# Mutating a nanobody against an anaerobic ribonucleotide reductase

Our target was the large subunit of a class III (anaerobic) ribonucleotide reductase from Clostridiaceae, possibly just one domain of it.

Target sequence: MKVIKRDGSLQDFDIDKIIKSIQAASDDIGEPLNESDLHNIAKDIDGELKGLGKDEVSFEIIRRIIVDTLNREGFKDVAKAYLEY

Starting nanobody, numbered sequentially along the chain: EVQLLESGGGLVQPGGSLRLSCAASGFTSKIPEYSWVRQAPGKGPEWVSGITNRGGYTYYADSVKGRFTISRDNSKNTLYLQMNSLRAEDTAVYYCAREDFLPDLSSRLYRGQGTLVTVSS

Folding the sequences together gives this model.
């Protein structure tokens, strides 16, 4: 899967980079996520992206999926931190 | 202007210890990951260790686990690498690095000029 960036260019999707960015956001607000929660968040994000059935997805859609997943799993403060950077 | 400045390198005998420091300044992003990357003579760069801004997560390459400890002092805006049980293969230029995660799911990388660590009898 490719990420469509703001300028229209394509970047390979990297779930590990997404997870690191979530870890960085949770750390920034002093609420680091445990390993089990990170695993569930990663699994849900990956499943939702695969469920789109698309080879190319805009970064805005992926970002929305991340924020919605964090909110749904009960990490509202982390979702807010992630959205606001 | 943004800066990363490493210090603390030098010559040390095998089994010895050194502590590297990296002073960070001028950065405005709020979601960074700091890291140490080393480059041995004639070789490509090797990622060594990483840490989130407040230290909630730490990461280590297998080659240094149990011997190296990454840490930060946020009051001094300084990154550290404590290196124990040093070996000849740890000889390298050690670079302080910072990755800023961006909203478009990319990142911006910064690297300092490096500090030389030589482990030799």
């Amino acid at each position: 899967m490719k990420v469509i960036k703001r300028d229209g260019s394509l970047q390979d999707f990297d779930i590990d980079k997404i997870i690191k960015s979530i870890q960085a956001a949770s750390d920034d607000i002093g609420e680091p996520l445990n390993e089990s929660d990170l695993h569930n968040i990663a699994k849900d994000i990956d499943g939702e992206l695969k469920g789109l059935g698309k080879d190319e997805v805009s970064f805005e859609i992926i970002r929305r999926i991340i924020v919605d997943t964090l909110n749904r799993e009960g990490f509202k403060d982390v979702a807010k931190a992630y959205l606001e950077y | 202007e943004v800066q990363l400045l490493e210090s603390g390198g030098g010559l040390v005998q095998p089994g010895g210890s050194l502590r590297l420091s990296c002073a960070a300044s001028g950065f405005t992003s709020k979601i960074p990951e700091y890291s140490w990357v080393r480059q041995a003579p004639g070789k490509g760069p090797e990622w060594v260790s990483g840490i989130t801004n407040r230290g909630g997560y730490t990461y280590y390459a297998d080659s240094v686990k149990g011997r190296f400890t990454i840490s930060r002092d946020n009051s001094k805006n300084t990154l550290y690498l404590q290196m124990n049980s040093l070996r000849a293969e740890d000889t390298a230029v050690y670079y302080c690095a910072r990755e800023d995660f961006l909203p478009d799911l990319s990142s911006r990388l910064y690297r300092g000029q490096g500090t030389l660590v030589t482990v030799s009898s």

Every structure and outcome here was a computed prediction, with no affinity measurement behind it.

## 1. R54→S and Y57→H

The first mutant put R54→S and Y57→H into CDR2 of the starting nanobody, our initial template, and predicted affinity fell sharply. R54 had rested against the target's D27 and D28, while Y57 had covered target Q23, D27, P32 and L38 and hydrogen-bonded to S26 and the L33 backbone. Smaller side chains plausibly gave up much of that surface, but the mutant had no reliable pose in which to check. The template stayed.

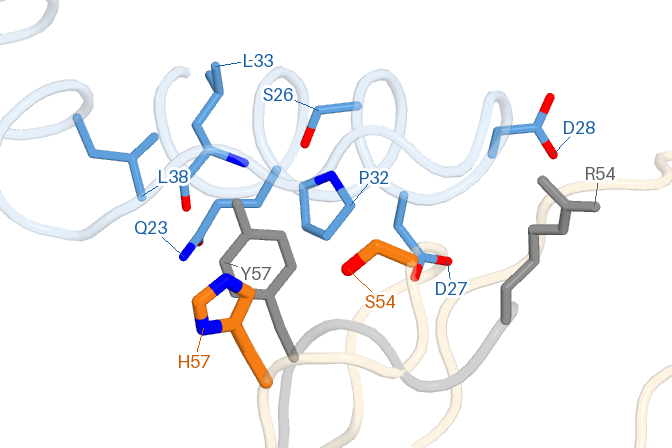
R54→S and Y57→H overlaid on the template's pose near target S26, D27, D28 and P32, with old side chains gray, new ones orange and target residues blue. Dashes in these pictures mark polar contacts in a single prediction; the text follows the consensus of the predictions, so the two can differ.

## 2. K30→R, T52→Y and F101→L

Changing all three binding loops, with K30→R, T52→Y and F101→L, gave a much poorer predicted binder. In the template, K30 had grazed target D28, T52 had hydrogen-bonded to target D27, and F101 had lain along the target helix at K17, K20, S21 and A24. The mutant could not be placed with confidence, so it was dropped without a structural explanation.

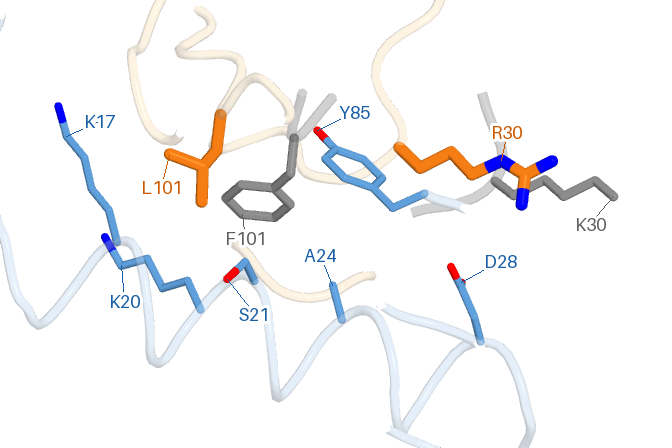
F101→L and K30→R with target K17, K20, S21, A24, D28 and Y85.

## 3. E33→I, L105→F and S106→D

E33→I in CDR1, with L105→F and S106→D in CDR3, was predicted to be advantageous. Position 33 exchanged a salt bridge to target K20 for packing against that lysine. F105 kept the leucine's contacts with target I18, F59 and I62 and reached further, to R63 and I66. D106 formed a salt bridge with target K5, which serine had only brushed.

A fuller hydrophobic patch and a new charge pair were both plausible gains, though their shares could not be separated. This mutant became the template.

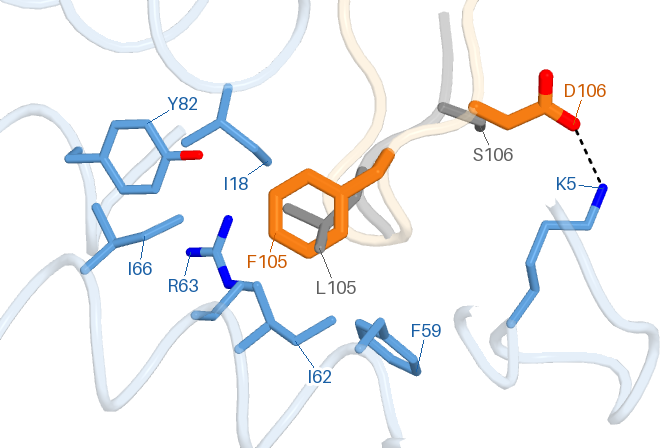
L105→F and S106→D with target K5, I18, F59, I62, R63 and I66.

## 4. N53→Y, R54→W and D106→L

With N53→Y, R54→W and D106→L, predicted affinity fell steeply. Binder residues 53 and 54 had held target D27 through their backbones, an arrangement that bulky rings may have disturbed. Leucine at 106 also lacked the charge needed to pair with target K5. No dependable complex emerged to test either idea, and the mutations were discarded.

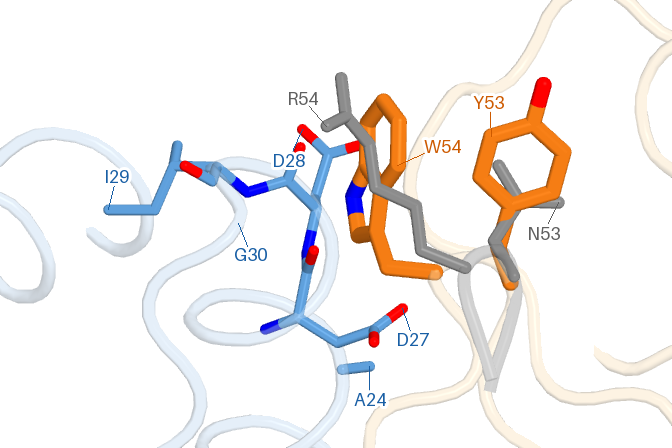
N53→Y and R54→W overlaid on the template's pose near target A24, D27 and D28.

## 5. G56→T and P103→I

The pair G56→T and P103→I made a poorer predicted binder and was not kept. T56 preserved the backbone bond to target D27 and added contacts with D27 and P32. Residue 103 moved from target R63 to Y82 and Y85. Meanwhile, the binder's F101 lost target K20, and F105 lost target I66 and its bond to K17. Perhaps removing the rigid proline unsettled CDR3, although losing the flexible glycine could also have mattered.

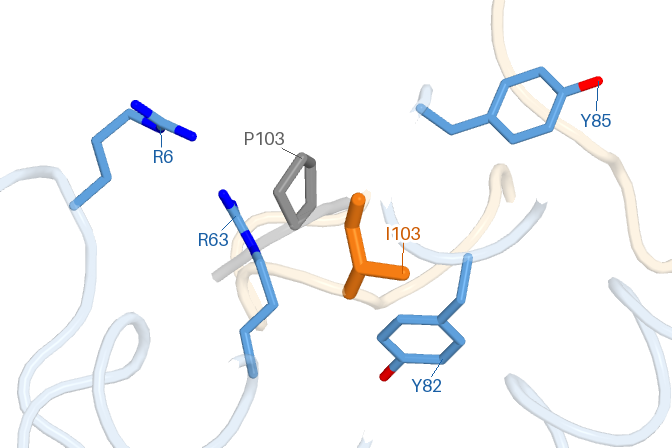
P103→I with target R6, R63, Y82 and Y85.

## 6. T52→N, N53→H and P103→I

P103→I returned alongside T52→N and N53→H, a combination predicted to be severely damaging. T52 and the backbone of N53 had both bonded to target D27, and P103 had leaned on target R63. Disturbing both loops at once may have been too much, but the mutant's position was too uncertain to say. The template was unchanged.

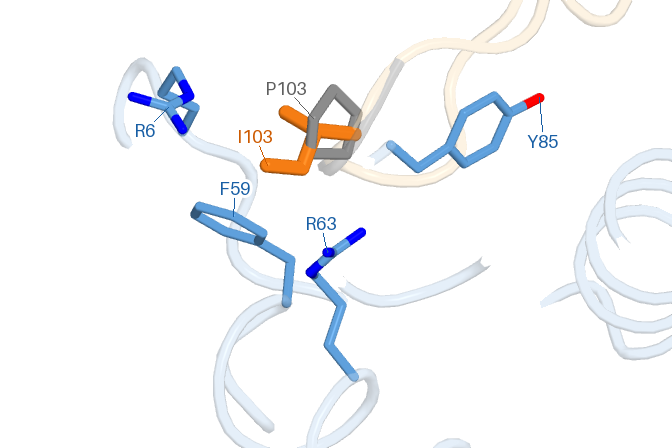
P103→I with target R6, F59, R63 and Y85.

## 7. K30→R and F101→L

Next came K30→R and F101→L, this time without T52→Y, and predicted affinity rose. K30 had lacked a steady partner, and R30 merely skimmed target Y85. L101 packed only against target S21, where phenylalanine had also reached K17, K20, A24 and Y85. Hydrogen bonds from the binder's F105 and S107 to target K17 disappeared too. The contacts did not explain the improvement, but both mutations entered the template.

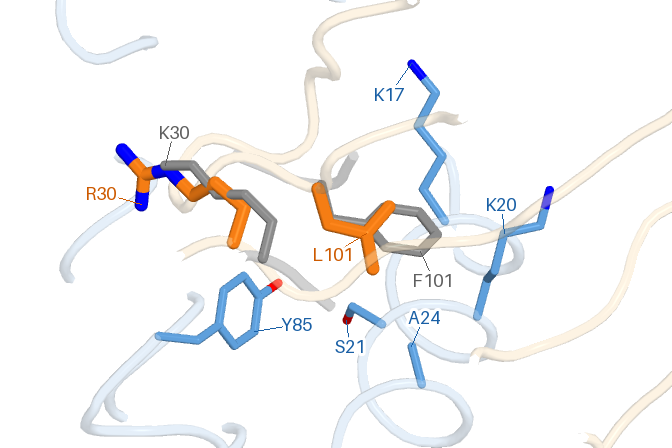
F101→L and K30→R with target K17, K20, S21, A24 and Y85.

## 8. G55→R and D106→E

A far poorer predicted binder came from G55→R and D106→E, and neither was retained. G55 had sat at the edge of target D27, while D106 had paired with target K5. Glutamate kept the charge but lengthened its reach, and arginine may have strained a turn suited to glycine. Without a trustworthy pose, both explanations remained guesses.

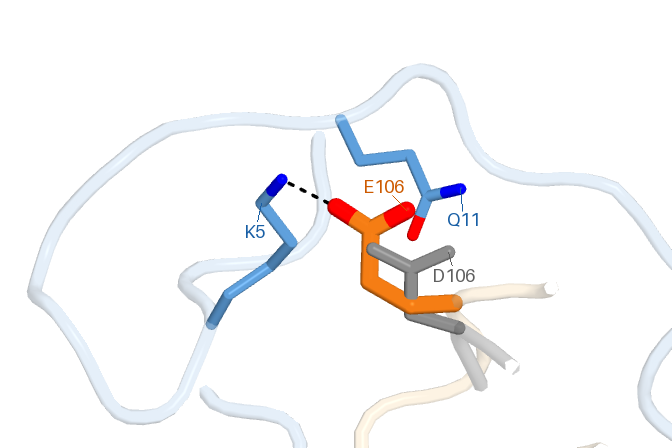
D106→E with target K5 and Q11.

## 9. Y59→Q and D104→F

Y59→Q and D104→F together were predicted to be damaging. The binder's Y59 had packed against target K20 and Q23 and hydrogen-bonded to the latter, whereas glutamine hardly reached Q23. D104 had contacted target K5, F59 and the R6 backbone; F104 instead settled against target F13, I62, I66 and Y82, and neighbouring P103 lost target R63. The new hydrophobic contacts apparently did not repay those losses, so the template stood.

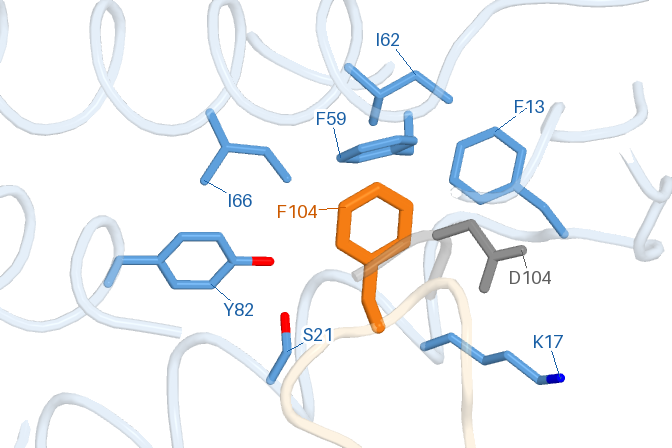
D104→F, with the old binder overlaid on the new pose, near target F13, I62, I66 and Y82.

## 10. T52→D, G55→K and L101→Y

Predicted affinity fell a long way with T52→D, G55→K and L101→Y. Aspartate put a negative charge where threonine had bonded to the target's acidic D27, suggesting repulsion. Lysine replaced a glycine in the same loop, and tyrosine added bulk where L101 had met target S21. No convincing pose distinguished these possible causes, and the mutant was set aside.

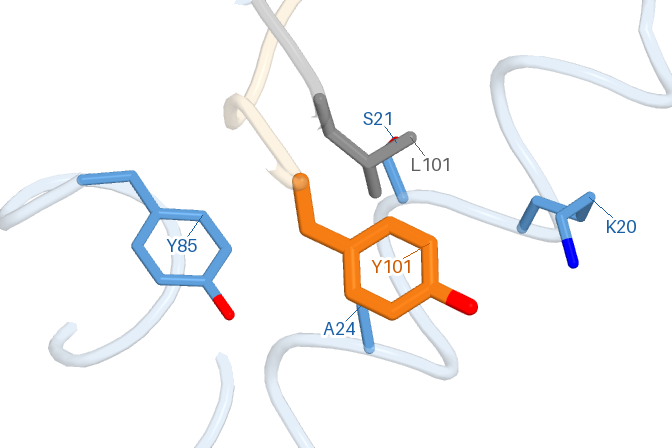
L101→Y with target K20, S21, A24 and Y85.

## 11. R30→L, G55→N and D104→Y

The mutant carrying R30→L, G55→N and D104→Y was a much poorer predicted binder and went no further. R30 had made only glancing contact with target Y85, while D104 had engaged target K5, R6 and F59. The new contacts could not be established. Every replacement of G55 so far had accompanied a large loss, hinting that the turn needed glycine, though other mutations were always present.

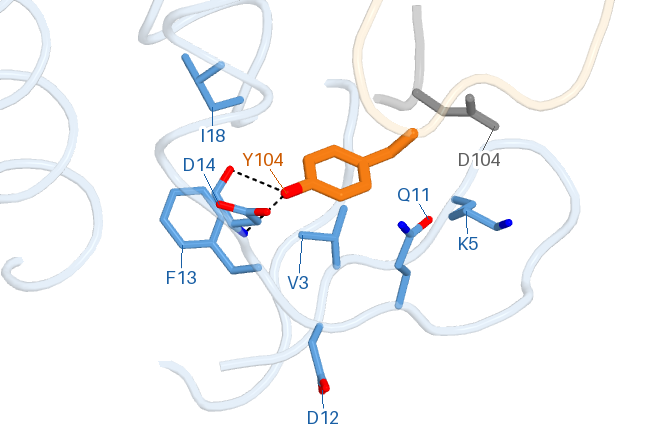
D104→Y with target V3, K5, Q11, F13 and I18.

## 12. P32→A, T52→Y and T58→K

With P32→A, T52→Y and T58→K in the binder, predicted affinity rose, giving us a new template. Positions 32 and 58 had no lasting target contact before or after. Y52 gave up threonine's hydrogen bond to target D27, kept the packing on A24 and D27, and added packing and a hydrogen bond at Q23. Nearby, R30 gained a salt bridge to target D28, and the G55 backbone bonded to target D27.

Notice that this template contained every mutation from mutant 2. Their effect evidently depended on the surrounding sequence.

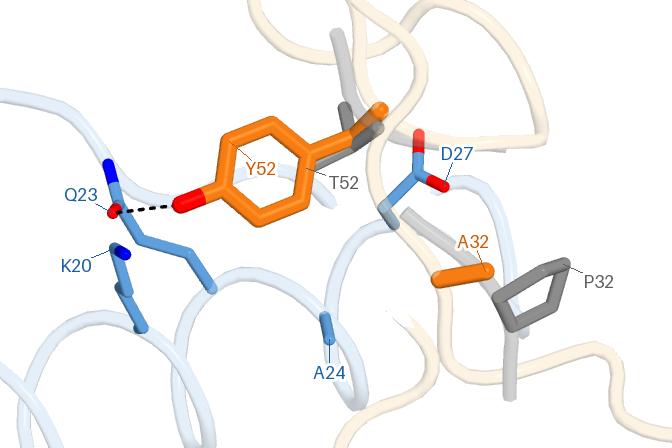
T52→Y and P32→A with target K20, Q23, A24 and D27.

## 13. I31→W, N53→Y and Y57→N

Combining I31→W, N53→Y and Y57→N lowered predicted affinity, leaving the template in place. W31 extended isoleucine's footprint to target S21, A25 and Y82. However, Y53 lost the backbone bond to target D27, and N57 offered only a bond to the target's Q23 backbone in place of tyrosine's broad contacts. The losses in CDR2 probably outweighed anything tryptophan added.

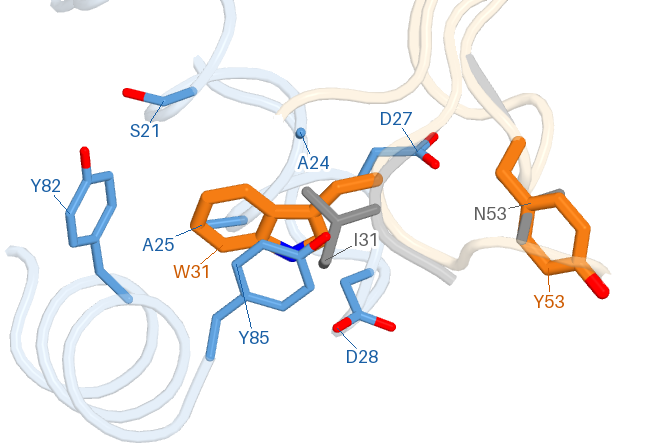
I31→W and N53→Y with target S21, A24, D27, D28, Y82 and Y85.

## 14. Y52→I and Y59→Q

Replacing two tyrosines, through Y52→I and Y59→Q, was predicted to be strongly damaging. I52 still touched target Q23 and A24 but no longer D27, and both positions lost their hydrogen bonds to Q23. The binder's N53 also released target D27, while R30 and I31 stopped packing on target D28. The rings may have helped seat this whole region, and the template kept both.

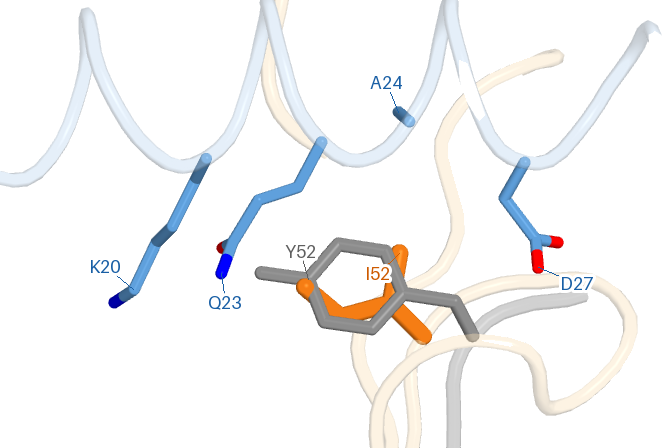
Y52→I with target K20, Q23, A24 and D27.

## 15. R30→H and Y52→F

R30→H with Y52→F was predicted to be tolerated, about level with the template, which stayed. H30 traded the salt bridge to target D28 for a hydrogen bond. F52 lost the hydrogen bond to target Q23 but still lay against Q23, A24 and D27. That suggested the ring at 52 mattered more than its hydroxyl.

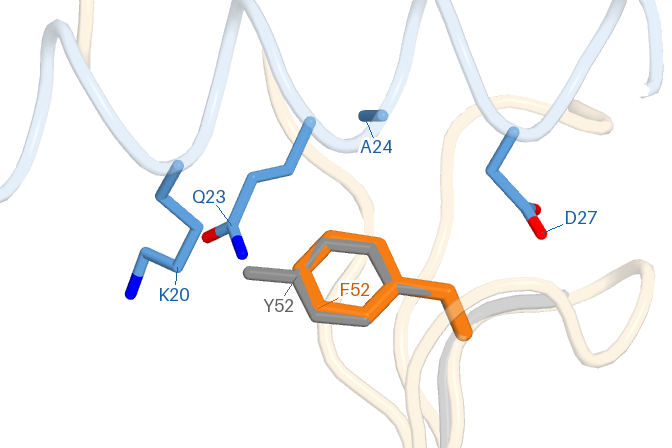
Y52→F with target K20, Q23, A24 and D27.

## 16. Y52→I, Y57→S and P103→W

Y52→I, Y57→S and P103→W yielded a far poorer predicted binder, which was rejected. Both tyrosines had covered target Q23 and D27, and P103 had rested on target R63 and Y85. Stripping rings from CDR2 while crowding CDR3 could account for the loss, but no credible pose showed it.

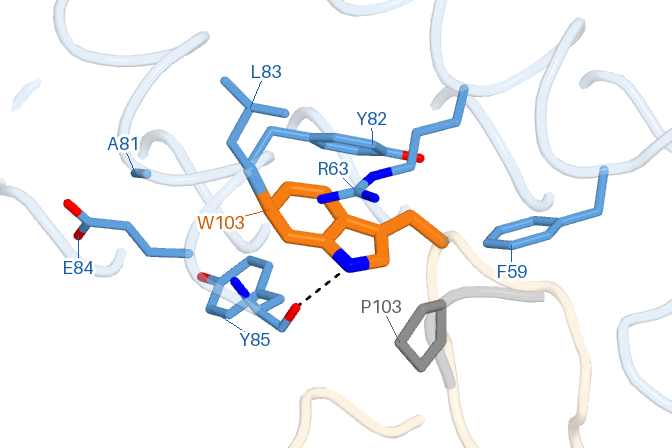
P103→W with target F59, R63, Y82 and Y85.

## What the predictions favored

The best design was mutant 12, a far better predicted binder than the start. It carried K30→R, P32→A, E33→I, T52→Y, T58→K, F101→L, L105→F and S106→D.

Final sequence: EVQLLESGGGLVQPGGSLRLSCAASGFTSRIAIYSWVRQAPGKGPEWVSGIYNRGGYKYYADSVKGRFTISRDNSKNTLYLQMNSLRAEDTAVYYCAREDLLPDFDSRLYRGQGTLVTVSS

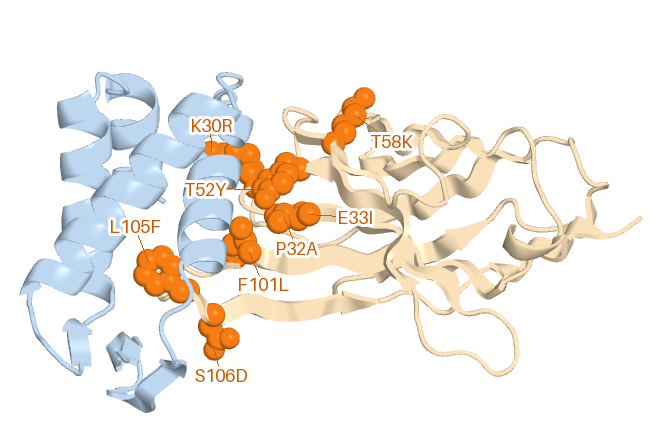
The final complex, with the target pale blue, the binder pale orange and side chains that differ from the start as orange spheres.

So what did this target want? Mutations always came in groups, which made each preference an inference. In CDR2, the predictions favored a backbone cradle around target D27, formed by binder residues 53 to 56, with glycines at 55 and 56. Around it they favored an aromatic ring at 52 and tyrosines at 57 and 59, all meeting target Q23.

In CDR3, they favored phenylalanine at 105 against target I18, F59, I62 and I66, aspartates at 104 and 106 near target K5, proline at 103 and leucine at 101. In CDR1, the best design had isoleucines at 31 and 33 for packing, and arginine at 30 to partner target D28, a role histidine also seemed able to fill.

The predictions disfavored mutants that crowded the CDR2 turn, replaced its tyrosines with small or polar residues, put an acid at 52 beside target D27, or exchanged the proline and aspartates of CDR3 for bulky hydrophobic side chains.